Biochemist: The target is a hydrogenase maturation protease from Thermoplasmata: MSSFAVVGLGNPLRGDDGVGIVLIERLRECSVKLPRGVEILDGGTGGLGLVHVFSRFETIIVVDAVDFGGKPGAYRFFKLDEVESFSSDNVLSSHEDDFLKVLSFFKKLDSSPKKVFVFGVQPKSVSYGMKLSSEVEERVGFLVDELIKKVTSVFS

The starting binder is a nanobody: DVQLVESGGGVVQPGGSLRLSCVASGYTSSLDYMGWYRQAPGKEREKVAHIILSYHTEYADSAKGRFTISRDESKNTVYLQMNSLRPEDTAAYYCRAVDFDDGPDYWGQGTLVTVSS

The two are predicted to dock like this:
């Protein structure tokens, strides 16, 4: 029995740190393009919100701003267990500490394995402000299309 | 500081039932994870069941369909209802609690369950 969630993380008051939230809101507007049974959730900035999601779902795609050294608005999509050490090196987001805490928490619990993926968008600026940078904003349509493809691919 | 006290263990015949209780005291925040583990003589401790956020449950294969974990958050108590008990369920049963925010693991002292004719 498949339980599948797409979870947006971010602070919409912090520029491109809000991109995960923007993308999942746009994904909700296009939900007819997604397989049935995919839930779309706002995970806030992490923490207990992610514990709730990880407790409810076996397959999770996390949509977030991730600094992987790319151009603003570029993205990477990866399965978390394939890059288990990435978090301590050079790939950082503002929510990495909370994300790692949730992963560590569930590893301590001897729980069933989860399939966790990250759709990470390269930010330009996370300064205070309610708007995405123009570089990230102009790619939102493309990013939503790509996210739909990844969701559909993981679902099947 | 959190303390966990198990009760409800005892001797039962195969096919019988027992209800274990674990009462948490001394804490001021929610315990995000509560679970039951067991250890038979000469074996490693293994998870039997857990409950997260008072309603997300998971069971070991050996417990599915026979055991039910539940929680009364107002009393800070977690239960394990064990039905259709078998001799291989004989073990010391331990309650475990974990807080999300880097709290230590809390373990109870254990309660003994013996299934024999």
């Amino acid at each position: 029995m498949s339980s599948f969630a797409v979870v947006g993380l971010g602070n919409p008051l912090r520029g491109d740190d809000g991109v995960g939230i923007v993308l999942i809101e746009r994904l909700r507007e296009c939900s007819v393009k997604l397989p049935r049974g995919v839930e779309i959730l706002d995970g806030g900035t992490g923490g207990l919100g992610l514990v709730h999601v990880f407790s409810r779902f076996e397959t999770i795609i996390v949509v977030d701003a991730v600094d992987f050294g790319g151009k603003p608005g570029a993205y990477r999509f990866f399965k978390l267990d394939e890059v288990e050490s990435f978090s301590s090196d050079n790939v950082l987001s503002s929510h990495e500490d909370d994300f790692l805490k949730v992963l560590s928490f569930f590893k301590k619990l001897d729980s069933s394995p989860k399939k966790v993926f990250v759709f990470g968008v390269q930010p330009k600026s996370v300064s205070y402000g309610m708007k995405l940078s123009s570089e990230v904003e102009e790619r939102v349509g493309f990013l939503v299309d790509e996210l739909i493809k990844k969701v559909t691919s993981v679902f099947s | 500081d959190v303390q966990l006290v198990e009760s409800g263990g005892g001797v039962v015949q195969p096919g019988g039932s027992l209800r274990l209780s674990c009462v948490a005291s001394g804490y001021t925040s929610s315990l995000d994870y509560m679970g039951w583990y067991r250890q038979a003589p000469g074996k490693e401790r293994e998870k039997v069941a857990h409950i997260i956020l008072s309603y997300h449950t998971e069971y070991a294969d050996s417990a599915k369909g026979r055991f039910t974990i539940s929680r009364d958050e107002s009393k800070n108590t977690v239960y394990l209802q064990m039905n259709s008990l078998r001799p291989e369920d004989t073990a010391a049963y331990y309650c475990r609690a974990v807080d999300f925010d880097d709290g230590p693991d809390y373990w109870g002292q254990g309660t003994l369950v013996t299934v024999s004719s």

Where is the site?

Structural biologist: Mainly on two helical stretches of the target, Leu48 to Arg56 and Lys101 to Leu109. Every structure and outcome here comes from computation, with nothing measured at the bench. Numbering is sequential along each chain, without an antibody scheme.

Biochemist: The first mutant changes leucine 53 to aspartate in CDR2 and aspartate 105 to valine in CDR3. What do the originals touch?

Structural biologist: That is unknown, since the starting binder has no reliable placement. Predicted binding is reduced. The mutant cannot be placed either, so contacts offer no explanation.

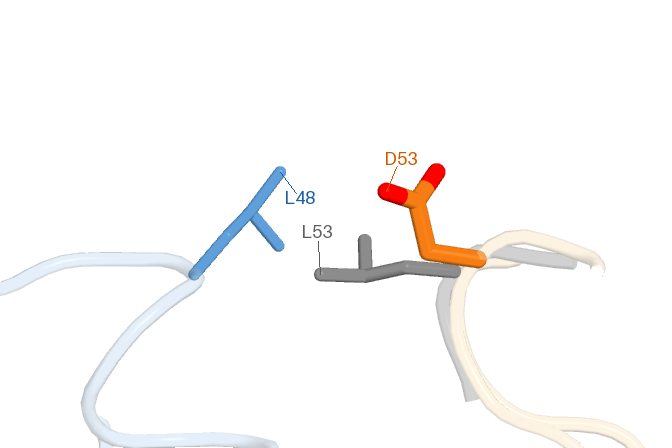
Leucine 53 to aspartate near target Leu48, with the old side chain overlaid in gray, the new in orange and the target in blue. Here and below, any dashes link polar atoms that lie close in one sampled model; the discussion ignores those that don't recur across predictions.

Biochemist: What about tyrosine 55 to glutamate, in CDR2?

Structural biologist: The tyrosine's contacts are likewise unknown. Predicted binding is greatly improved, making this the incumbent, the design that further changes build on. The binder now has a defined position, though Glu55 only grazes target His52, which hardly explains so large a gain.

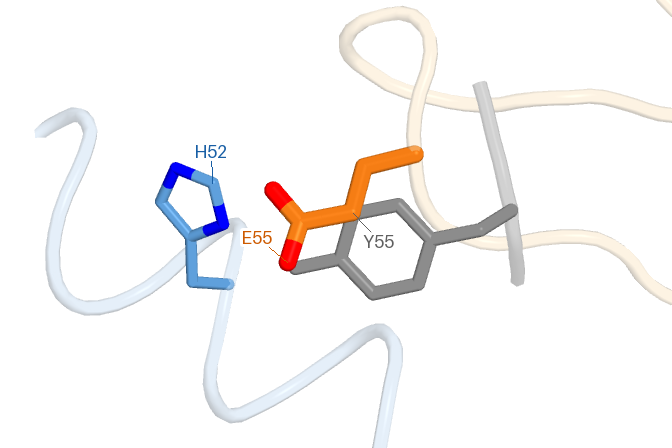
Tyrosine 55 to glutamate, beside target His52.

Biochemist: Next, tyrosine 33 to arginine, leucine 53 to methionine, arginine 96 to leucine and glycine 103 to arginine?

Structural biologist: Tyr33 in CDR1 rests on target Phe105 and Leu109, and Leu53 on target Val51 and His52. In CDR3, Arg96 and Gly103 hydrogen-bond to target Lys108. Predicted binding is sharply reduced, and no dependable placement remains. Putting arginine against a hydrophobic patch may contribute, but the changes cannot be separated.

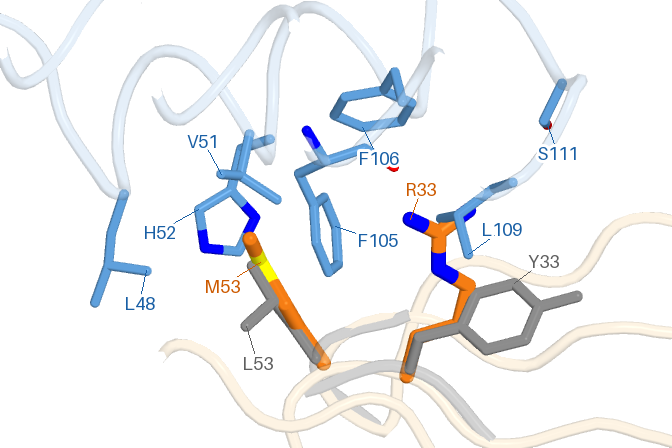
Leucine 53 to methionine and tyrosine 33 to arginine, overlaid near target Val51, His52, Phe105 and Leu109.

Biochemist: And leucine 53 to threonine with phenylalanine 100 to valine?

Structural biologist: Leu53 touches target Val51 and His52, while Phe100 in CDR3 spans target Gly47, Leu48, Val51, Lys101, Val102 and Phe105. The pair reduces predicted binding. Thr53 loses target Val51, Val100 loses target Gly47 and Lys101, and binder His56 leaves target His52. Despite new contacts elsewhere, the smaller side chains probably fill the site less well.

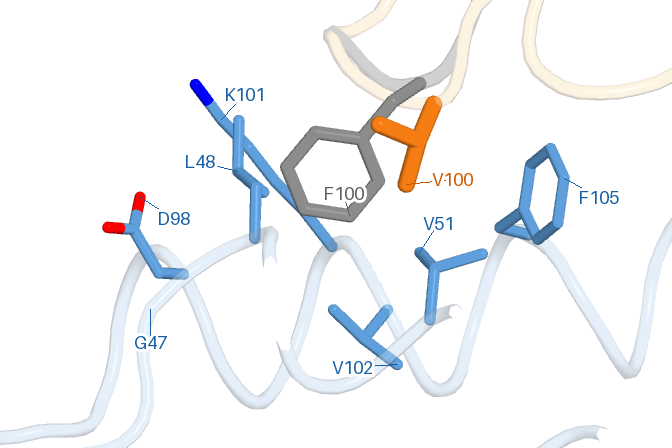
Phenylalanine 100 to valine, among target Leu48, Val51, Val102 and Phe105.

Biochemist: How about leucine 53 to asparagine with aspartate 105 to serine?

Structural biologist: Leu53 covers target Val51 and His52, and Asp105 just brushes target Lys108. Predicted binding is greatly reduced, with no trustworthy placement. A polar amide may suit the target's valine poorly, though the serine could also matter.

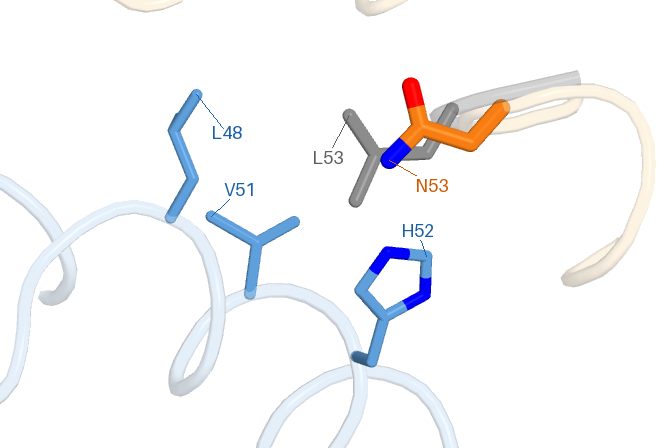
Leucine 53 to asparagine, near target Leu48, Val51 and His52.

Biochemist: Now aspartate 32 to leucine, histidine 56 to tyrosine, glycine 103 to leucine and aspartate 105 to glutamate?

Structural biologist: Asp32 in CDR1 touches target Phe105, and His56 in CDR2 meets target His52, Ser55 and Arg56. Gly103 and, faintly, Asp105 contact target Lys108. Predicted binding is improved, and all four changes enter the incumbent.

Leu32 touches target Val51 and Phe105, and Leu103 lies against target Ser104, Phe105 and Lys108. Tyr56 keeps the histidine's partners, while Glu105 has no stable one. Surrounding the target's phenylalanine with nonpolar side chains plausibly helps, but no change is isolated.

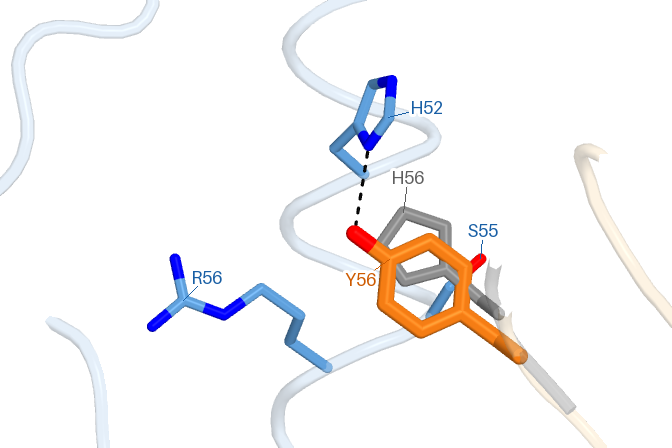
Histidine 56 to tyrosine, beside target His52, Ser55 and Arg56.

Biochemist: What of tyrosine 33 to lysine, histidine 50 to glutamine, tyrosine 56 to glutamine and glutamate 58 to histidine?

Structural biologist: Tyr33 sits on target Phe105 and Leu109, and Tyr56 on target His52, Ser55 and Arg56. In CDR2, His50 and Glu58 touch target Ser111. Predicted binding is heavily reduced, leaving the binder's position uncertain. Removing several aromatic rings at once may cost too much packing.

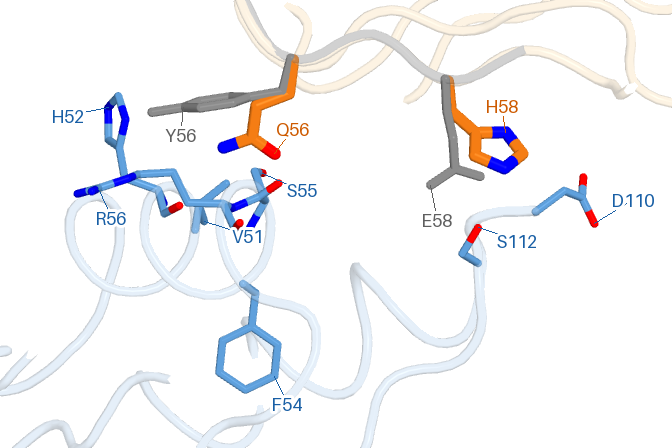
Tyrosine 56 to glutamine and glutamate 58 to histidine, overlaid near target His52, Arg56 and Ser112.

Biochemist: Then glutamate 58 to lysine with proline 104 to serine?

Structural biologist: Glu58 touches target Ser111 and hydrogen-bonds to target Ser112, whereas Pro104 in CDR3 has no lasting contact. This mutant improves predicted binding and becomes the incumbent. Neither new residue steadily touches the target, and the binder's framework loses hydrogen bonds to target Asp110. However, Phe100 gains target Gly47 and Glu105 gains target Lys108, so the benefit may be indirect, through CDR3 settling differently.

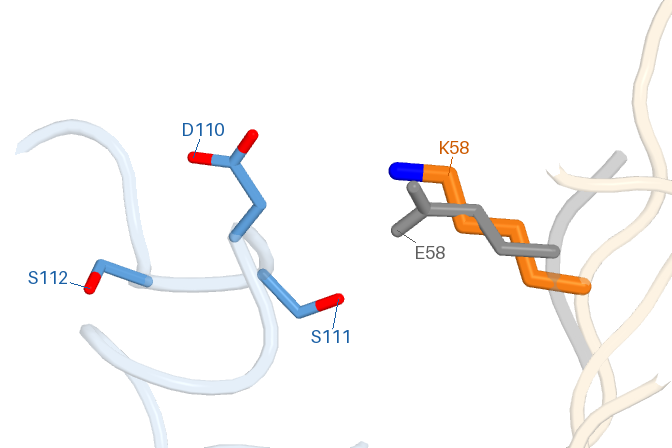
Glutamate 58 to lysine, near target Asp110, Ser111 and Ser112.

Biochemist: What happens with tyrosine 33 to tryptophan, leucine 53 to tyrosine, aspartate 99 to glutamate and phenylalanine 100 to valine?

Structural biologist: Tyr33, Leu53 and Phe100 cover the patch around target Val51 and Phe105, which Asp99 in CDR3 only skims. Predicted binding is much reduced, and new contacts cannot be assigned. Larger rings might crowd the interface while valine leaves a gap.

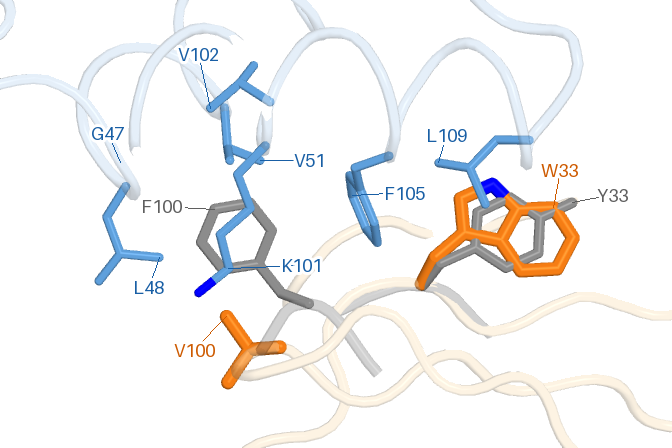
Phenylalanine 100 to valine and tyrosine 33 to tryptophan, overlaid near target Val51, Phe105 and Leu109.

Biochemist: And leucine 53 to glutamine alone?

Structural biologist: The leucine lies against target Val51 and His52. With glutamine, predicted binding is reduced. Gln53 keeps only target Val51, while binder Val98 and Phe100 lose target Lys108 and Gly47, respectively. A nonpolar side chain seems to fit better here.

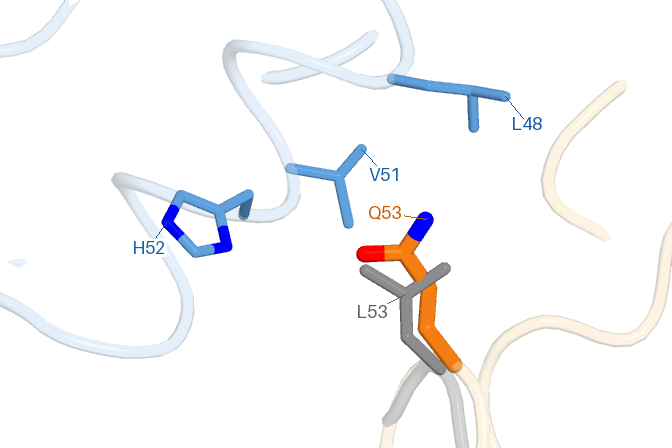
Leucine 53 to glutamine, near target Leu48, Val51 and His52.

Biochemist: How about leucine 53 to proline, arginine 96 to tyrosine, phenylalanine 100 to leucine and aspartate 101 to asparagine?

Structural biologist: Leu53 and Phe100 share target Val51, Arg96 hydrogen-bonds to the backbone of target Lys108, and Asp101 forms a salt bridge with target Lys101. Predicted binding is strongly reduced, and no clear arrangement emerges. Packing and polar links probably suffer together.

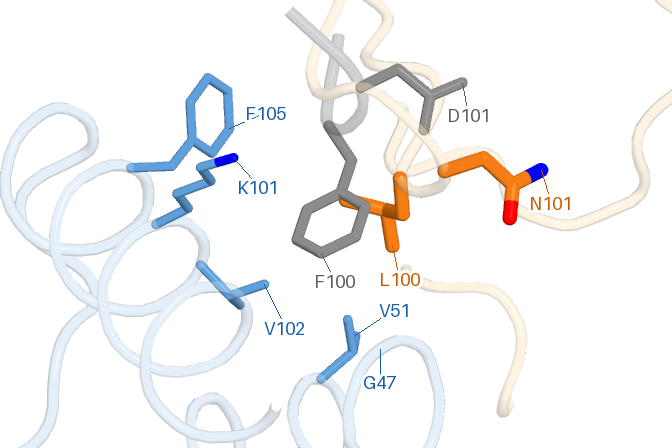
Phenylalanine 100 to leucine and aspartate 101 to asparagine, near target Val51, Lys101 and Phe105.

Biochemist: What does phenylalanine 100 to methionine do?

Structural biologist: The ring touches target Gly47, Val51, Lys101, Val102 and Phe105. Replacing it reduces predicted binding. Met100 keeps all those partners but Gly47, yet the binder's Arg96 hydrogen bond and Asp101 salt bridge disappear. A rigid ring may brace CDR3 better than a flexible chain.

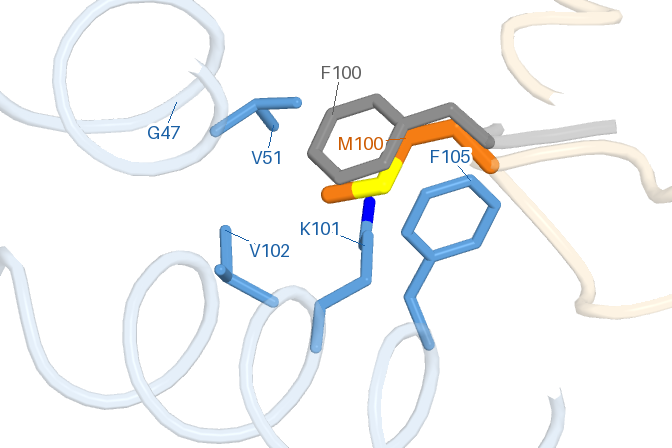
Phenylalanine 100 to methionine, among target Gly47, Val51, Lys101, Val102 and Phe105.

Biochemist: Next, tyrosine 33 to valine, isoleucine 52 to valine, arginine 96 to serine and glutamate 105 to alanine?

Structural biologist: Tyr33 meets target Phe105 and Leu109, and Ile52 in CDR2 meets target Phe106. Arg96 and Glu105 hold target Lys108 by a hydrogen bond and a salt bridge. Predicted binding is greatly reduced, without a reliable placement. Shortening all four side chains probably removes too much support.

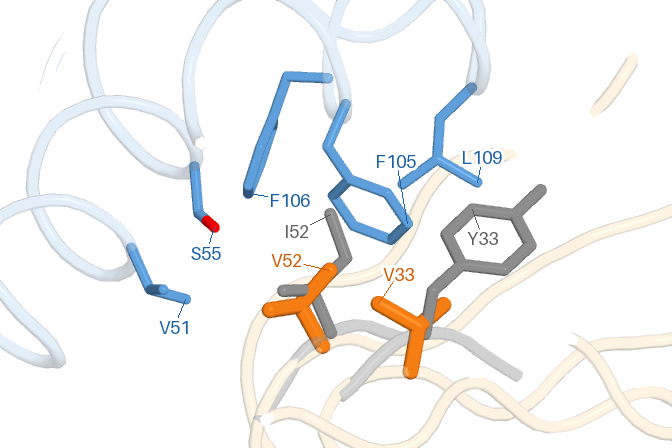
Isoleucine 52 to valine and tyrosine 33 to valine, near target Phe105, Phe106 and Leu109.

Biochemist: And isoleucine 52 to serine?

Structural biologist: The isoleucine leans on target Phe106. Predicted binding is severely reduced, and the binder's position becomes uncertain. Small, polar serine likely leaves hydrophobic surface poorly covered.

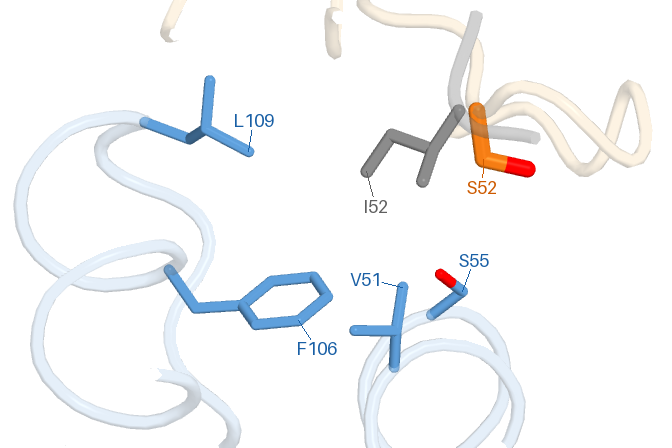
Isoleucine 52 to serine, near target Val51, Ser55, Phe106 and Leu109.

Biochemist: What about isoleucine 52 to valine by itself?

Structural biologist: Starting from that same contact with target Phe106, predicted binding is essentially unchanged, and the incumbent stays. Val52 only brushes target Val51 and Ser55, so nonpolar character may matter more than that particular contact. This also suggests valine was not the main problem in the earlier four-change mutant.

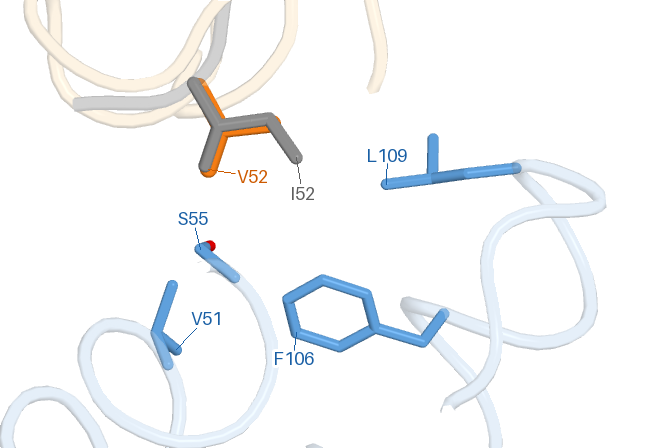
Isoleucine 52 to valine, near target Val51, Ser55, Phe106 and Leu109.

Biochemist: Then serine 54 to threonine with tyrosine 56 to histidine?

Structural biologist: Ser54 in CDR2 has no persistent partner. Tyr56 hydrogen-bonds to target His52 and lies against target His52, Ser55 and Arg56. The pair leaves predicted binding about unchanged and is not kept. Thr54 gains no steady contact, and His56 reproduces the tyrosine's, which probably explains the tolerance.

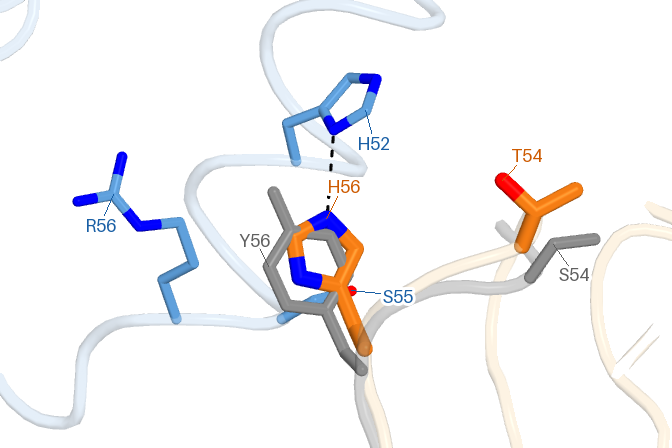
Tyrosine 56 to histidine and serine 54 to threonine, near target His52, Ser55 and Arg56.

Biochemist: And tyrosine 56 to histidine alone?

Structural biologist: The tyrosine has those same partners, and predicted binding is again effectively unchanged, so it stays. Histidine preserves its contacts, suggesting that the earlier gain owed more to the changes accompanying Tyr56. Binder Val98 and Phe100 lose target Lys108 and Gly47, apparently at little cost.

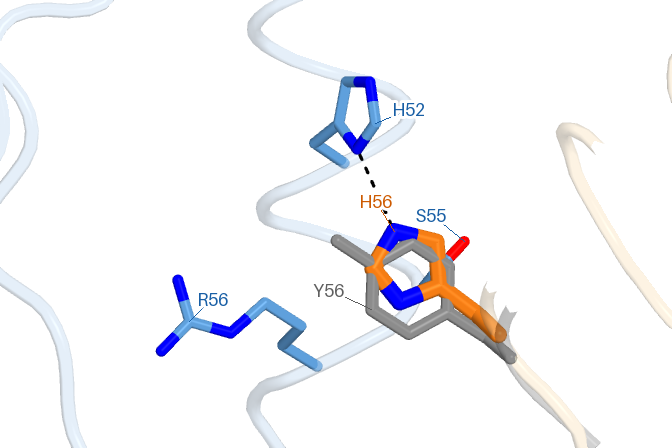
Tyrosine 56 to histidine, beside target His52, Ser55 and Arg56.

Biochemist: What about isoleucine 52 to serine with phenylalanine 100 to serine?

Structural biologist: Ile52 touches target Phe106, and Phe100 bridges both target helices. Predicted binding is greatly reduced, with no dependable placement. Lost hydrophobic packing is the likely cause, but Ser52 alone is already very damaging, so the share due to Ser100 is unclear.

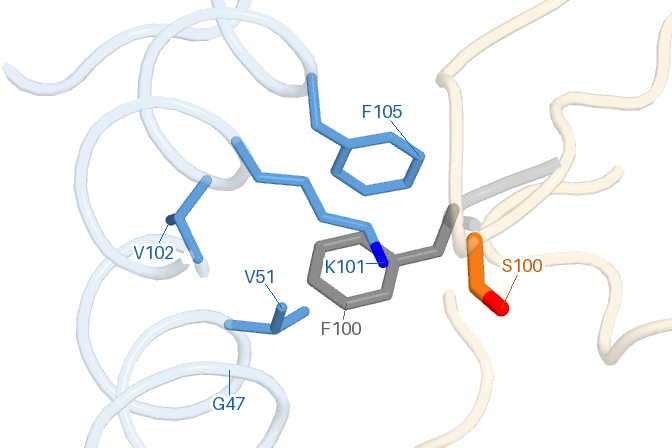
Phenylalanine 100 to serine, overlaid near target Val51, Val102 and Phe105.

Biochemist: Which design is best overall?

Structural biologist: The incumbent carrying Leu32, Glu55, Tyr56, Lys58, Leu103, Ser104 and Glu105: DVQLVESGGGVVQPGGSLRLSCVASGYTSSLLYMGWYRQAPGKEREKVAHIILSEYTKYADSAKGRFTISRDESKNTVYLQMNSLRPEDTAAYYCRAVDFDDLSEYWGQGTLVTVSS

Its predicted binding is greatly improved over the start, although confidence in the modelled interface is only moderate.

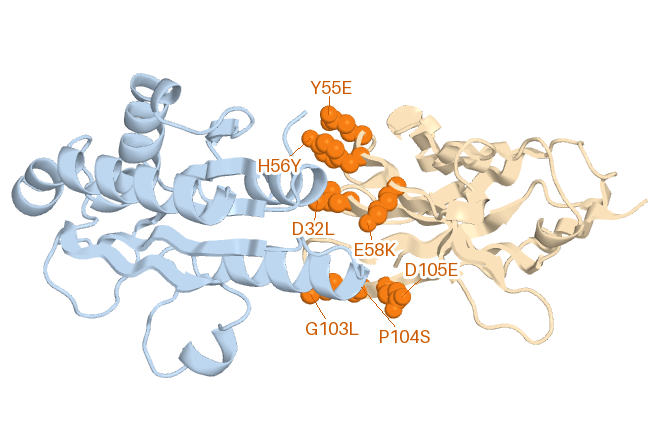
The final complex, with the target pale blue, the binder pale orange and side chains that differ from the start as orange spheres.

Biochemist: So what does this target want from a binder?

Structural biologist: The predictions favor hydrophobic cover over target Val51, Phe105, Phe106 and Leu109. On the binder, single changes support phenylalanine at 100, leucine at 53, and isoleucine or valine at 52, while tyrosine and histidine serve about equally at 56. Glutamate is strongly favored over tyrosine at 55, for unclear reasons.

Evidence for the rest comes only from combined changes: binder Leu32, Tyr33 and Leu103 surround target Phe105, binder Asp101 and Glu105 pair with target Lys101 and Lys108, and binder Arg96 reaches the target's backbone. The predictions argue against polar replacements at binder positions 52 and 53, giving up the ring at 100, or replacing several of these anchors at once.